# Refining a minibinder against a bacterial NAD+ synthetase

The target is a bacterial ammonia-dependent NAD+ synthetase, the enzyme that completes NAD+ synthesis.

Target sequence: MLRARAPASDDSGRDVPADPALTESEDELLFRALVLGGRDYLHKTGHRKVLLGLSGGIDSAVTCALAVAALGPENVLGVAMPGKYSSDHALADADDLAKRLGIRCITVPIAPPFDGLRESIDPALASIDERALGSALPDIAEENLQSRTRGTILMALSNRTGALLLTTGNKSELAVGYCTLYGDMNGGLSLLSDVPKLRVYALARWMNAHPAEAGFATPPIPISTIEKPPSAELAPDQRDDDSLPPYDVLDEIVDRYVERKQAVASIVRETGFDRDLVARITRLIDINEYKRKQTPVGIKVTTVAFGTGRRVPIAQRWRSG

Starting binder, 63 residues: GKEPRTDYIVVLRREEEDGNIRIILALENSDGKVYDKVQADNPNKKEFRDLVERMEKVAKEYQ

This is the structural model for those sequences.
């Protein structure tokens, strides 16, 4: 992550570099580094085409725009996967994004395959728990099955088309485990996995403010996607008592704990954040390492990236347990 | 030419010392070995773009 400069001054009394042009340059640099890293990885691994799920959320939108910048719109396939209760707004935002970027987007509803999985599983469970037949799933089981159904659809499409599946998760959510193994973590390349949530929004705003420089004819990201509350897009396995703080607080804790390797006490002392909050978030970071070890290859843009190619080849990365 | 490689990723780094900023683009493997890099000190907007172009050329030597 690009960080604030050491104390020095210009005539404004601000720390150097406080130049607004340099701040915009940092967003542009991040954009160009992600496009370069993604294009290079795809070329050297023999992939010309990619596909990804389009949820109507900011992470999939920015990932999609980066993919178009790297490969051109003809080489990117969007996949909208509405659930039983999906809002018309999310589908409309995905459609708007596809039109702005000039890509194809297909729609694959999740209910048929989701219901098929339930029809197979529930009777088998009834042999050990009669309540399984026809019962509502616990919220987390429901959310994870939906996410894994989407992951299966995307992998099937990847195999059928030859396109590499991109994941869309960002560093902030990956850090705290707001992601689903074998669901939204499925893919062969992750463009945003080392990009904190607030920097994803910064990329979106930069591309919209400078579309021609980013390679787009018009602002690529729908305004409604940028203006949605971020918490509405959190991982499907979030519970009421597991709510995240605002991303300006979350991203600060992740940066201090993961990148700067500060202890909880130091974070509390230096930020003034609530101690119980910091302890809860750092514990979430610690206990979700098992998910992060299974993240696809990503582009490293901070000192400590999750799920990089820093390990031996994929076959040697598998761990028992 | 360079030996073709597929075991690296592009890495972006920022180093700061005494108010000076160094931007580094590097090709690194999973062990942190740096195969190649380009850098610029206190770059302006054009120099950021040039840095990315330089790394793209460098990366092609490993393809």
């Amino acid at each position: 992550m690009l960080r604030a400069r050491a104390p020095a001054s210009d005539d404004s009394g601000r720390d150097v570099p406080a130049d607004p042009a340099l701040t915009e340059s940092e967003d542009e640099l991040l954009f160009r580094a992600l496009v370069l890293g993604g294009r290079d990885y795809l070329h050297k691994t023999g992939h010309r085409k990619v596909l990804l799920g389009l949820s109507g959320g900011i992470d999939s939108a920015v990932t999609c725009a980066l993919a178009v910048a790297a490969l051109g719109p003809e080489n990117v396939l969007g996949v909208a996967m509405p659930g039983k209760y999906s809002s018309d707004h999310a589908l409309a935002d995905a459609d708007d994004l596809a039109k702005r970027l000039g890509i194809r987007c297909i729609t694959v509803p999740i209910a048929p395959p989701f219901d098929g999985l339930r029809e197979s599983i529930d009777p088998a469970l009834a042999s050990i728990d009669e309540r399984a037949l026809g019962s509502a799933l616990p919220d987390i089981a429901e959310e994870n099955l939906q996410s894994r159904t989407r992951g299966t659809i995307l992998m099937a499409l990847s195999n059928r088309t030859g396109a590499l599946l991109l994941t869309t998760g960002n560093k902030s959510e990956l850090a705290v485990g707001y992601c689903t193994l074998y669901g939204d973590m499925n893919g062969g390349l992750s463009l945003l996995s080392d990009v904190p949530k607030l920097r994803v929004y910064a990329l979106a705003r930069w591309m919209n403010a400078h579309p021609a420089e980013a390679g787009f004819a018009t602002p690529p990201i729908p305004i409604s996607t940028i203006e949605k509350p971020p918490s509405a897009e959190l991982a499907p396995d979030q519970r009421d008592d597991d709510s995240l703080p605002p991303y300006d607080v979350l991203d600060e804790i992740v940066d201090r704990y993961v990148e700067r390797k500060q202890a909880v006490a130091s974070i509390v002392r230096e930020t003034g954040f609530d101690r119980d909050l910091v302890a809860r978030i750092t514990r979430l970071i610690d206990i979700n390492e098992y998910k992060r070890k299974q993240t696809p290859v990503g582009i490293k843009v901070t000192t400590v990236a999750f799920g990089t190619g820093r390990r031996v080849p994929i076959a040697q990365r598998w761990r028992s347990g | 030419g360079k030996e073709p490689r597929t075991d690296y990723i592009v890495v972006l780094r920022r180093e700061e010392e005494d108010g000076n900023i160094r931007i580094i683009l590097a090709l690194e493997n999973s062990d942190g070995k740096v195969y190649d890099k380009v850098q610029a000190d206190n770059p302006n907007k054009k120099e950021f773009r040039d840095l990315v172009e330089r790394m793209e050329k460098v990366a092609k030597e490993y393809q």

The target's site combines helical residues from Leu22 to Lys44, along with Glu213, and loop residues from Val297 to Arg311. The binder meets it mainly through its first strand and its helix.

All structures and binding effects here are computed, and none is measured. Each variant substitutes residues in the baseline, the best binder so far, and is compared with it.

## Alanine 59 to tryptophan

Does alanine 59 to tryptophan help or harm binding?

Result: It harms predicted binding badly. Ala59, on the binder's helix, only grazes the target's Asp40, and with tryptophan the model cannot place the binder reliably. There may be no room for so large a ring.

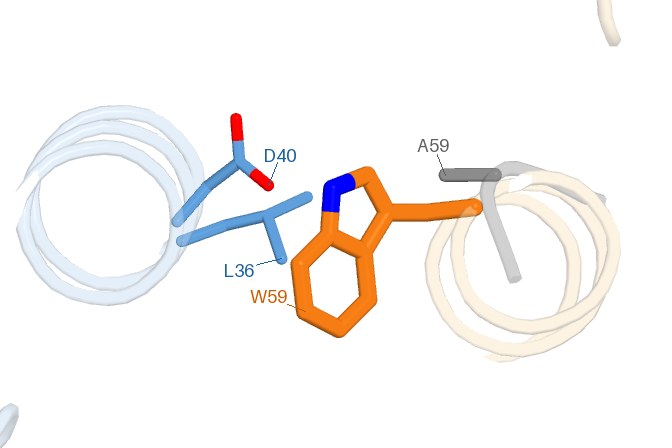
Alanine 59 to tryptophan near target Leu36 and Asp40, with the old side chain gray, the new one orange and target residues blue. Throughout, dashed lines are the polar contacts of just the one model drawn; some don't hold up in repeat predictions, and the text doesn't count them.

## Glutamate 16 to aspartate

If built, would the glutamate 16 to aspartate variant beat the baseline?

Result: Probably not; it is predicted to fall far short. Glu16, on the first strand, just brushes the target's Val16. Aspartate keeps the charge on a shorter side chain, yet leaves the pose uncertain. That faint contact does not explain the loss.

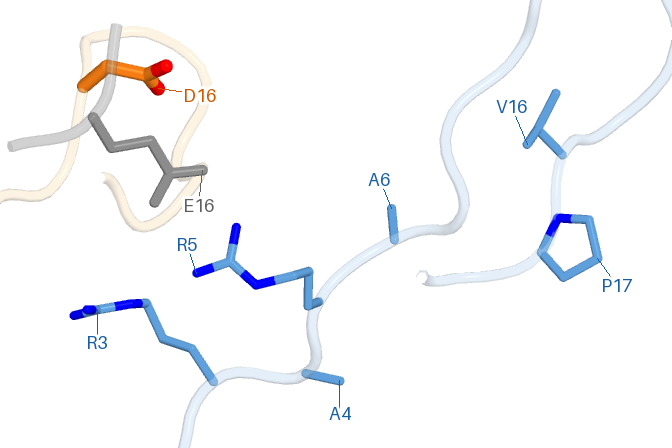
Glutamate 16 to aspartate near target Arg3, Arg5 and Val16.

## Isoleucine 23 and lysine 45 to phenylalanine

Is changing both isoleucine 23 and lysine 45 to phenylalanine harmful or helpful?

Result: Very harmful, by prediction. Ile23, on the second strand, rests against the target's Leu29, while the helix residue Lys45 forms a salt bridge with the target's Glu213. No dependable pose emerges. Crowding or the lost charge could be responsible.

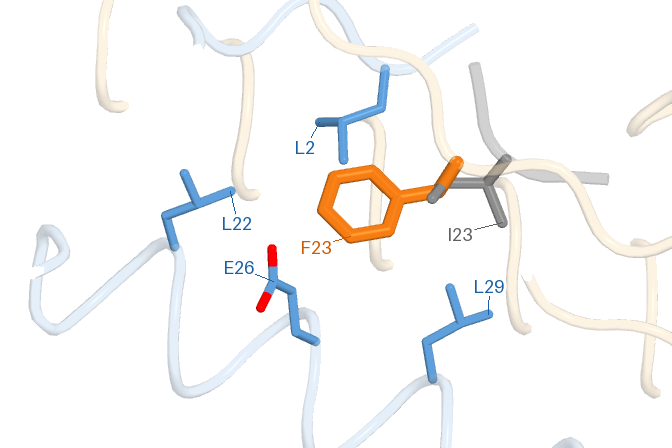
Isoleucine 23 to phenylalanine near target Leu22, Glu26 and Leu29.

## Arginine 49 and glutamate 56 to isoleucine

In what direction, if any, does changing arginine 49 and glutamate 56 to isoleucine move binding?

Result: Steeply downward, in the model. On the binder's helix, Arg49 pairs with the target's Glu28 and Glu213, and Glu56 with its Arg39. Isoleucine can form none of these salt bridges, which may be why the variant has no reliable placement.

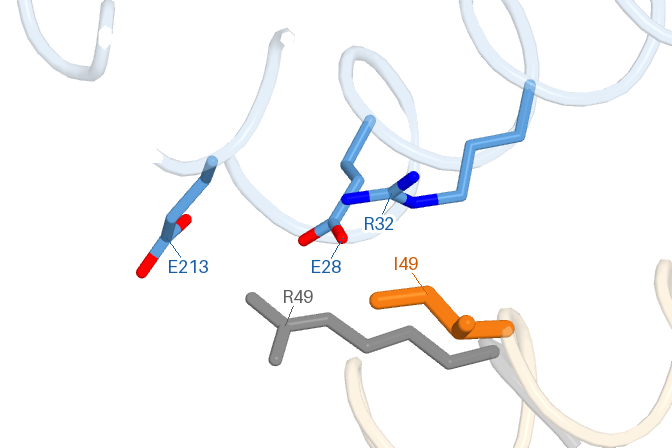
Arginine 49 to isoleucine near target Glu28, Arg32 and Glu213, with the variant laid onto the baseline's pose.

## Valine 11 to tyrosine

Does valine 11 to tyrosine leave binding unchanged?

Result: No, predicted binding goes down. Both side chains lie against the target's Lys300 from the first strand, but with tyrosine the binder shifts and its Tyr8 loses a backbone hydrogen bond to the target's Lys44. Extra bulk may unseat the strand.

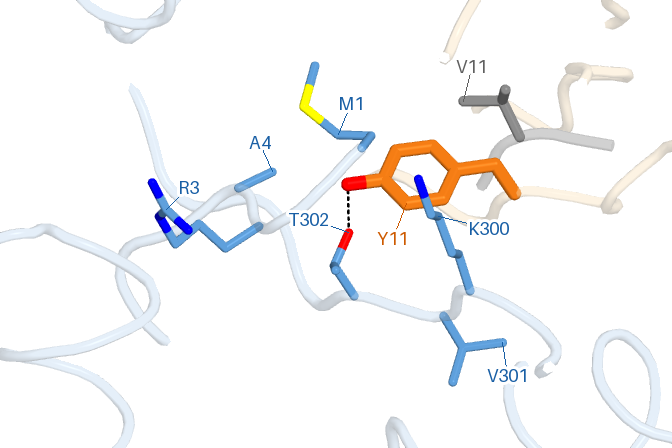
Valine 11 to tyrosine near target Lys300, Val301 and Thr302.

## Leucine 25 to valine and asparagine 29 to glutamine

Do leucine 25 to valine and asparagine 29 to glutamine together help or harm?

Result: They harm predicted binding greatly. Position 25, on the second strand, trades a light touch on the target's Ala33 for one on its Leu29. Loop position 29 has no lasting contact either way. The binder shifts and its Phe48 reaches the target's Glu26, but these small changes leave the drop unexplained.

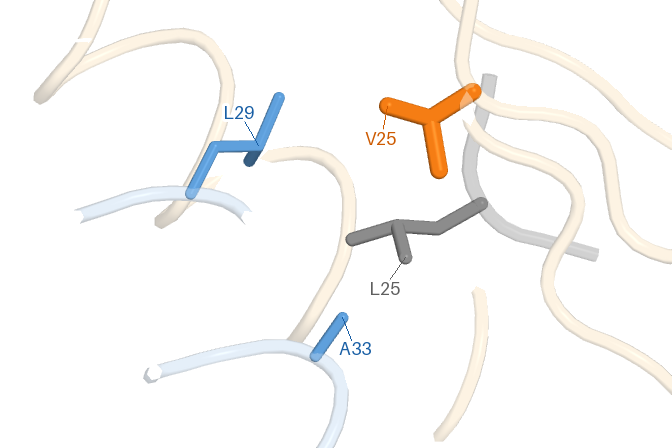
Leucine 25 to valine near target Leu29 and Ala33.

## Isoleucine 21 to leucine and glutamate 56 to glutamine

Would a variant with isoleucine 21 to leucine and glutamate 56 to glutamine outdo the baseline?

Result: Probably not; weaker binding is expected. Leu21, on the second strand, gains only a glancing contact with the target's Glu26. Gln56 stays against the target's Leu36 but loses the salt bridge to Arg39. The pose shifts, and the binder's Thr6 leaves the target's Lys44. Both variants that neutralize Glu56 suffer, suggesting its charge matters, though neither changes it alone.

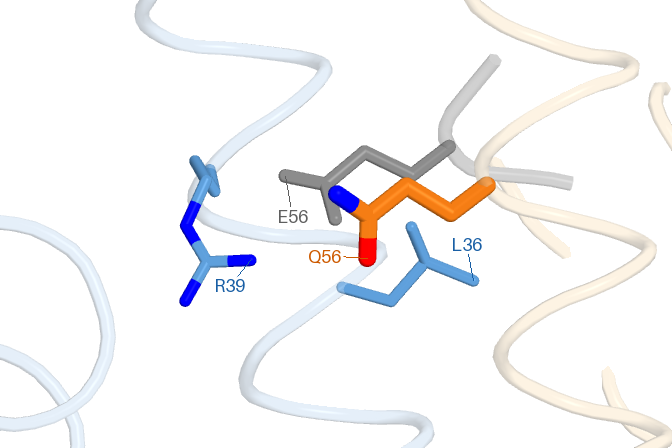
Glutamate 56 to glutamine near target Leu36 and Arg39.

## Serine 30 to aspartate and lysine 45 to asparagine

Is serine 30 to aspartate, with lysine 45 to asparagine, harmful or helpful?

Result: Apparently very harmful, as modelled. Ser30, in a binder loop, skims the target's Arg311, and Lys45 pairs with its Glu213. The variant finds no trustworthy pose. Again a positive charge is removed beside an acidic patch, but the accompanying substitution prevents assigning blame.

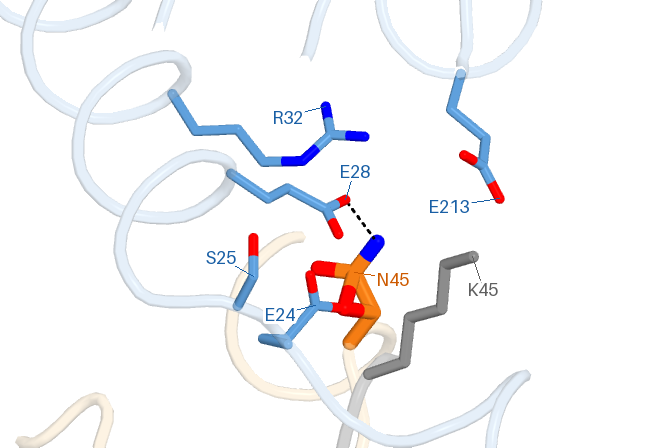
Lysine 45 to asparagine near target Glu24, Glu28 and Glu213.

## Valine 10 to tyrosine and serine 30 to histidine

Which way, if any, do valine 10 to tyrosine and serine 30 to histidine move binding?

Result: Downward, by prediction. Tyr10, on the first strand, keeps valine's contacts with the target's Leu36 and Gly37, and adds hydrogen bonds to Asp40 and the Lys300 backbone. His30 meets the target's Val312 instead of Arg311. The pose shifts, so the added contacts may come at the cost of overall fit.

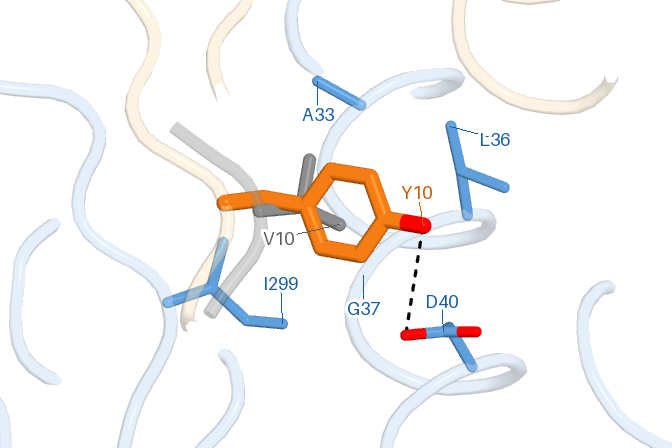
Valine 10 to tyrosine near target Leu36, Gly37 and Asp40.

## Isoleucine 9 to lysine

Does isoleucine 9 to lysine leave binding as it is?

Result: No, computed binding weakens. Ile9, on the first strand, lightly touches the target's Lys44, Val297, Gly298 and Lys300. Lysine retains only Lys44 and Gly298, while the binder shifts and its Arg14 meets the target's Thr303. A positive charge probably sits poorly among these lysines and nonpolar residues.

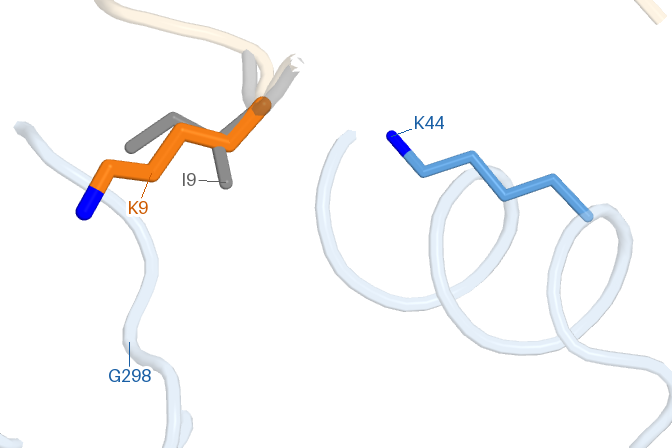
Isoleucine 9 to lysine near target Lys44 and Gly298, with the old binder laid onto the new pose.

## Glutamine 63 to histidine

Does glutamine 63 to histidine help or harm?

Result: It helps predicted binding. At the binder's C-terminus, histidine preserves glutamine's hydrogen bond to the target's Asp40 and also leans on its Lys44. The ring plausibly offers both a polar partner and a flat packing surface. His63 joins the baseline.

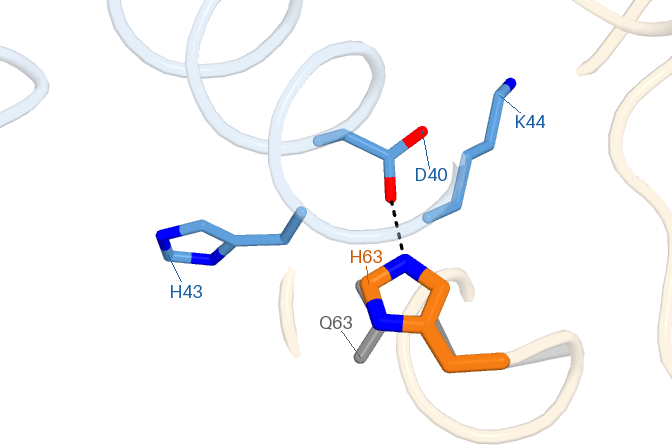
Glutamine 63 to histidine near target Asp40, His43 and Lys44.

## Valine 11 to alanine and asparagine 44 to aspartate

If built, would a variant with valine 11 to alanine and asparagine 44 to aspartate beat the baseline?

Result: Most likely, yes; stronger binding is predicted. Ala11 still contacts the target's Lys300, and loop position 44 goes from no stable contact to grazing the target's Met1. As the binder shifts, Thr6 leaves the target's Lys44, but Ile9 settles against the target's Tyr41, Val297 and Ile299. A small residue at 11 may let the strand sit closer, consistent with the tyrosine result, though Asp44 could contribute. Both are carried forward.

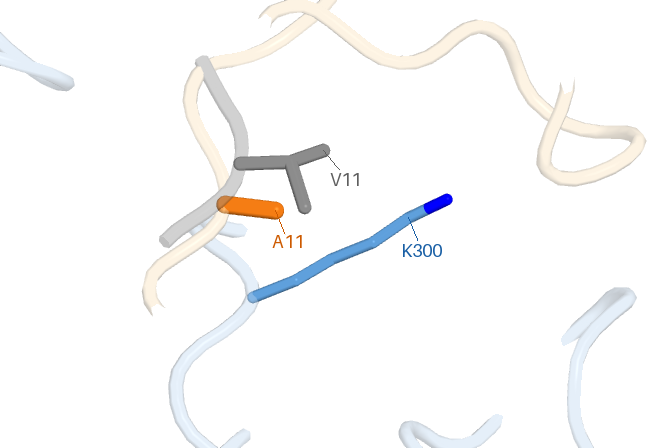
Valine 11 to alanine beside target Lys300.

## Leucine 12 to glutamate and arginine 49 to lysine

Is leucine 12 to glutamate, with arginine 49 to lysine, harmful or helpful?

Result: Severely harmful, in the model. Leu12, on the first strand, nestles among the target's Leu29, Ala33 and Val301, with a backbone hydrogen bond to Lys300. Arg49 bridges the target's Glu28 and Glu213 and lies against Arg32. The variant cannot be placed with confidence. Burying glutamate in a nonpolar patch is a likely cause, although lysine may also imitate arginine poorly.

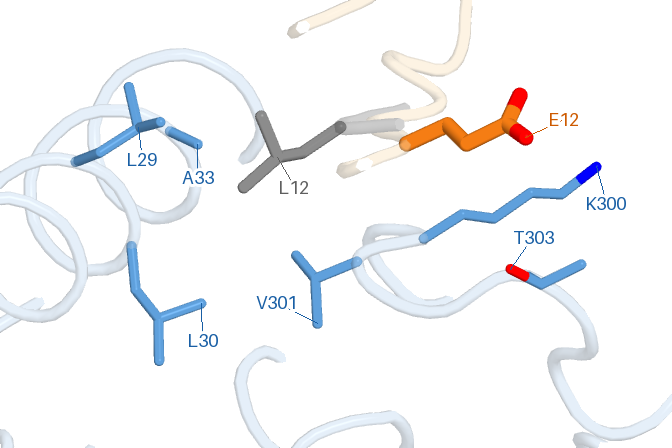
Leucine 12 to glutamate near target Leu29, Ala33 and Val301, with the variant laid onto the baseline's pose.

## Phenylalanine 48 to lysine

In what direction, if any, does phenylalanine 48 to lysine move binding?

Result: Upward, by prediction. Lysine keeps this helix position's packing against the target's Ser25 and Leu29, adding a hydrogen bond to Ser25 and a salt bridge to Glu26. Its hydrocarbon stem and charged tip seem to suit this boundary between nonpolar and acidic surface. The binder's Lys45 meanwhile gives up a salt bridge with the target's Glu28 and rests on Ser25. Lys48 joins the baseline.

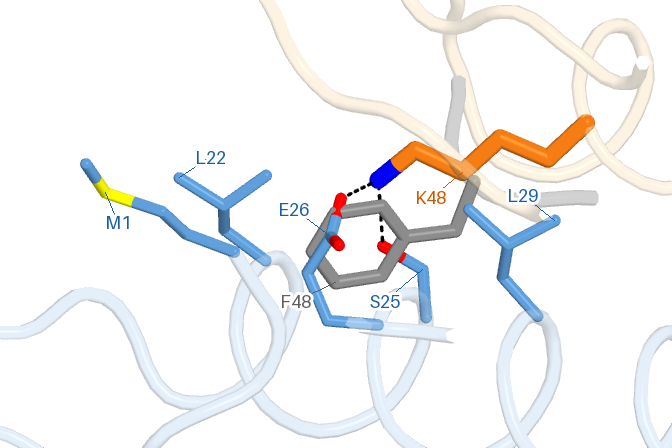
Phenylalanine 48 to lysine near target Ser25, Glu26 and Leu29.

## Valine 10 to leucine and leucine 12 to isoleucine

Do valine 10 to leucine and leucine 12 to isoleucine leave binding unchanged?

Result: No, predicted binding falls. Leu10 adds contact with the target's Ala33, while Ile12 exchanges the target's Leu29 for Leu2. Both keep their backbone hydrogen bonds to the target's Lys300, which Ile9 also meets as the pose shifts. Since both substitutions are nonpolar, shape appears to matter here.

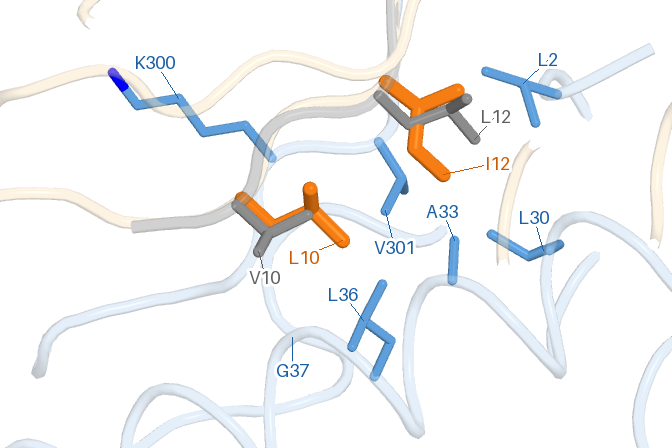
Valine 10 to leucine and leucine 12 to isoleucine near target Ala33, Leu36, Lys300 and Val301.

## Methionine 55 to glutamine

Does methionine 55 to glutamine help or harm?

Result: It does great harm to predicted binding. Met55, on the helix, covers the target's Leu36. The variant adopts a different pose, with Gln55 against the target's Val68, Pro73, Leu101 and Phe216 and hydrogen-bonded to the backbone of Gly215 and Ala217. A polar amide probably cannot replace methionine's hydrophobic contact at the original site.

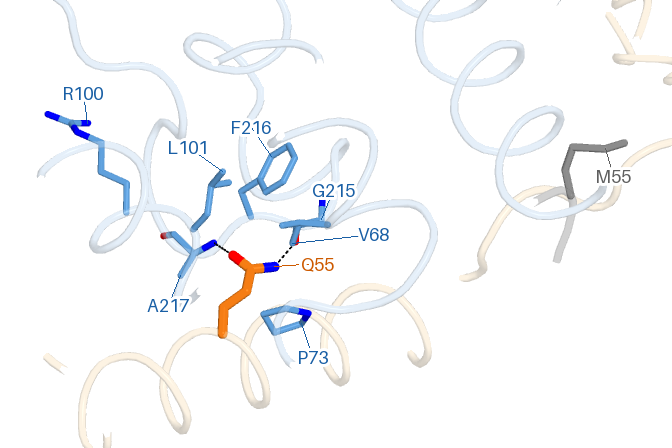
Methionine 55 to glutamine near target Val68, Pro73, Leu101 and Phe216, with the old binder laid onto the new pose.

## Glutamine 39 to glutamate

Would the glutamine 39 to glutamate variant beat the baseline?

Result: Probably not; they are predicted to be about even. Neither residue, on the third strand, makes a persistent target contact, so the added charge likely has little to act on. The baseline keeps Gln39.

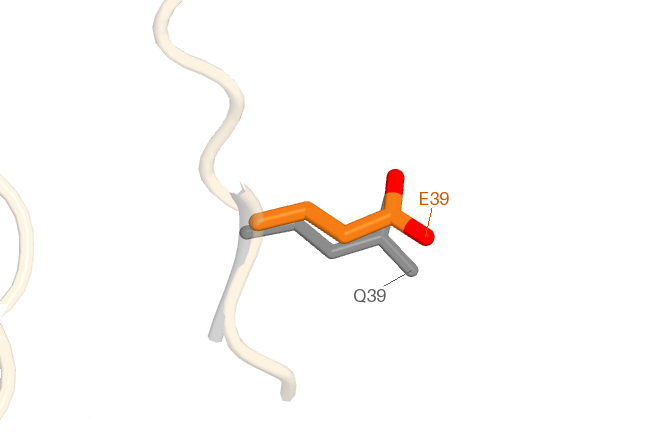
Glutamine 39 to glutamate, with no target residue close enough to be drawn.

## What this target wants from a binder

The best design carries valine 11 to alanine, asparagine 44 to aspartate, phenylalanine 48 to lysine and glutamine 63 to histidine. It is predicted to bind far better than the start, through a confidently modelled interface.

Final binder: GKEPRTDYIVALRREEEDGNIRIILALENSDGKVYDKVQADNPDKKEKRDLVERMEKVAKEYH

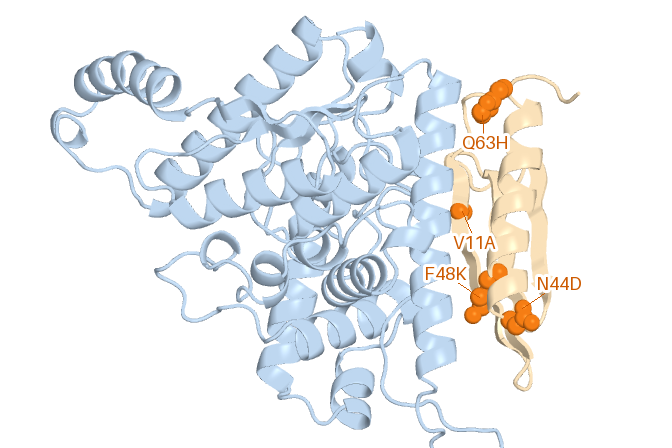
The final complex, with the target pale blue, the binder pale orange and side chains that differ from the start as orange spheres.

The predictions favor a closely fitted, nonpolar center. The binder's Ile9, Val10 and Leu12 cover the target's helix and loop, with Val10 and Leu12 hydrogen-bonding to the Lys300 backbone and a small residue between them. The binder's Ile23 covers the target's Leu29, and its Val52 and Met55 cover Leu36.

Around that center, the predictions favor matched polar groups. The binder's Arg14 and Lys48 pair with the target's Glu26, Arg49 with Glu28 and Glu213, and Glu56 with Arg39. The binder's own Glu28 pairs with the target's Lys300, while its Tyr8 and His63 both hydrogen-bond to the target's Asp40 and lean on Lys44.

The modelled losses argue against bulk at binder positions 10, 11 and 59, charge at 9 and 12, a polar residue at 55, and neutralizing 45, 49 or 56, though the evidence at 10, 12, 45, 49 and 56 comes only from paired substitutions. Even conservative substitutions at lightly touching positions, such as 16, can cost predicted binding.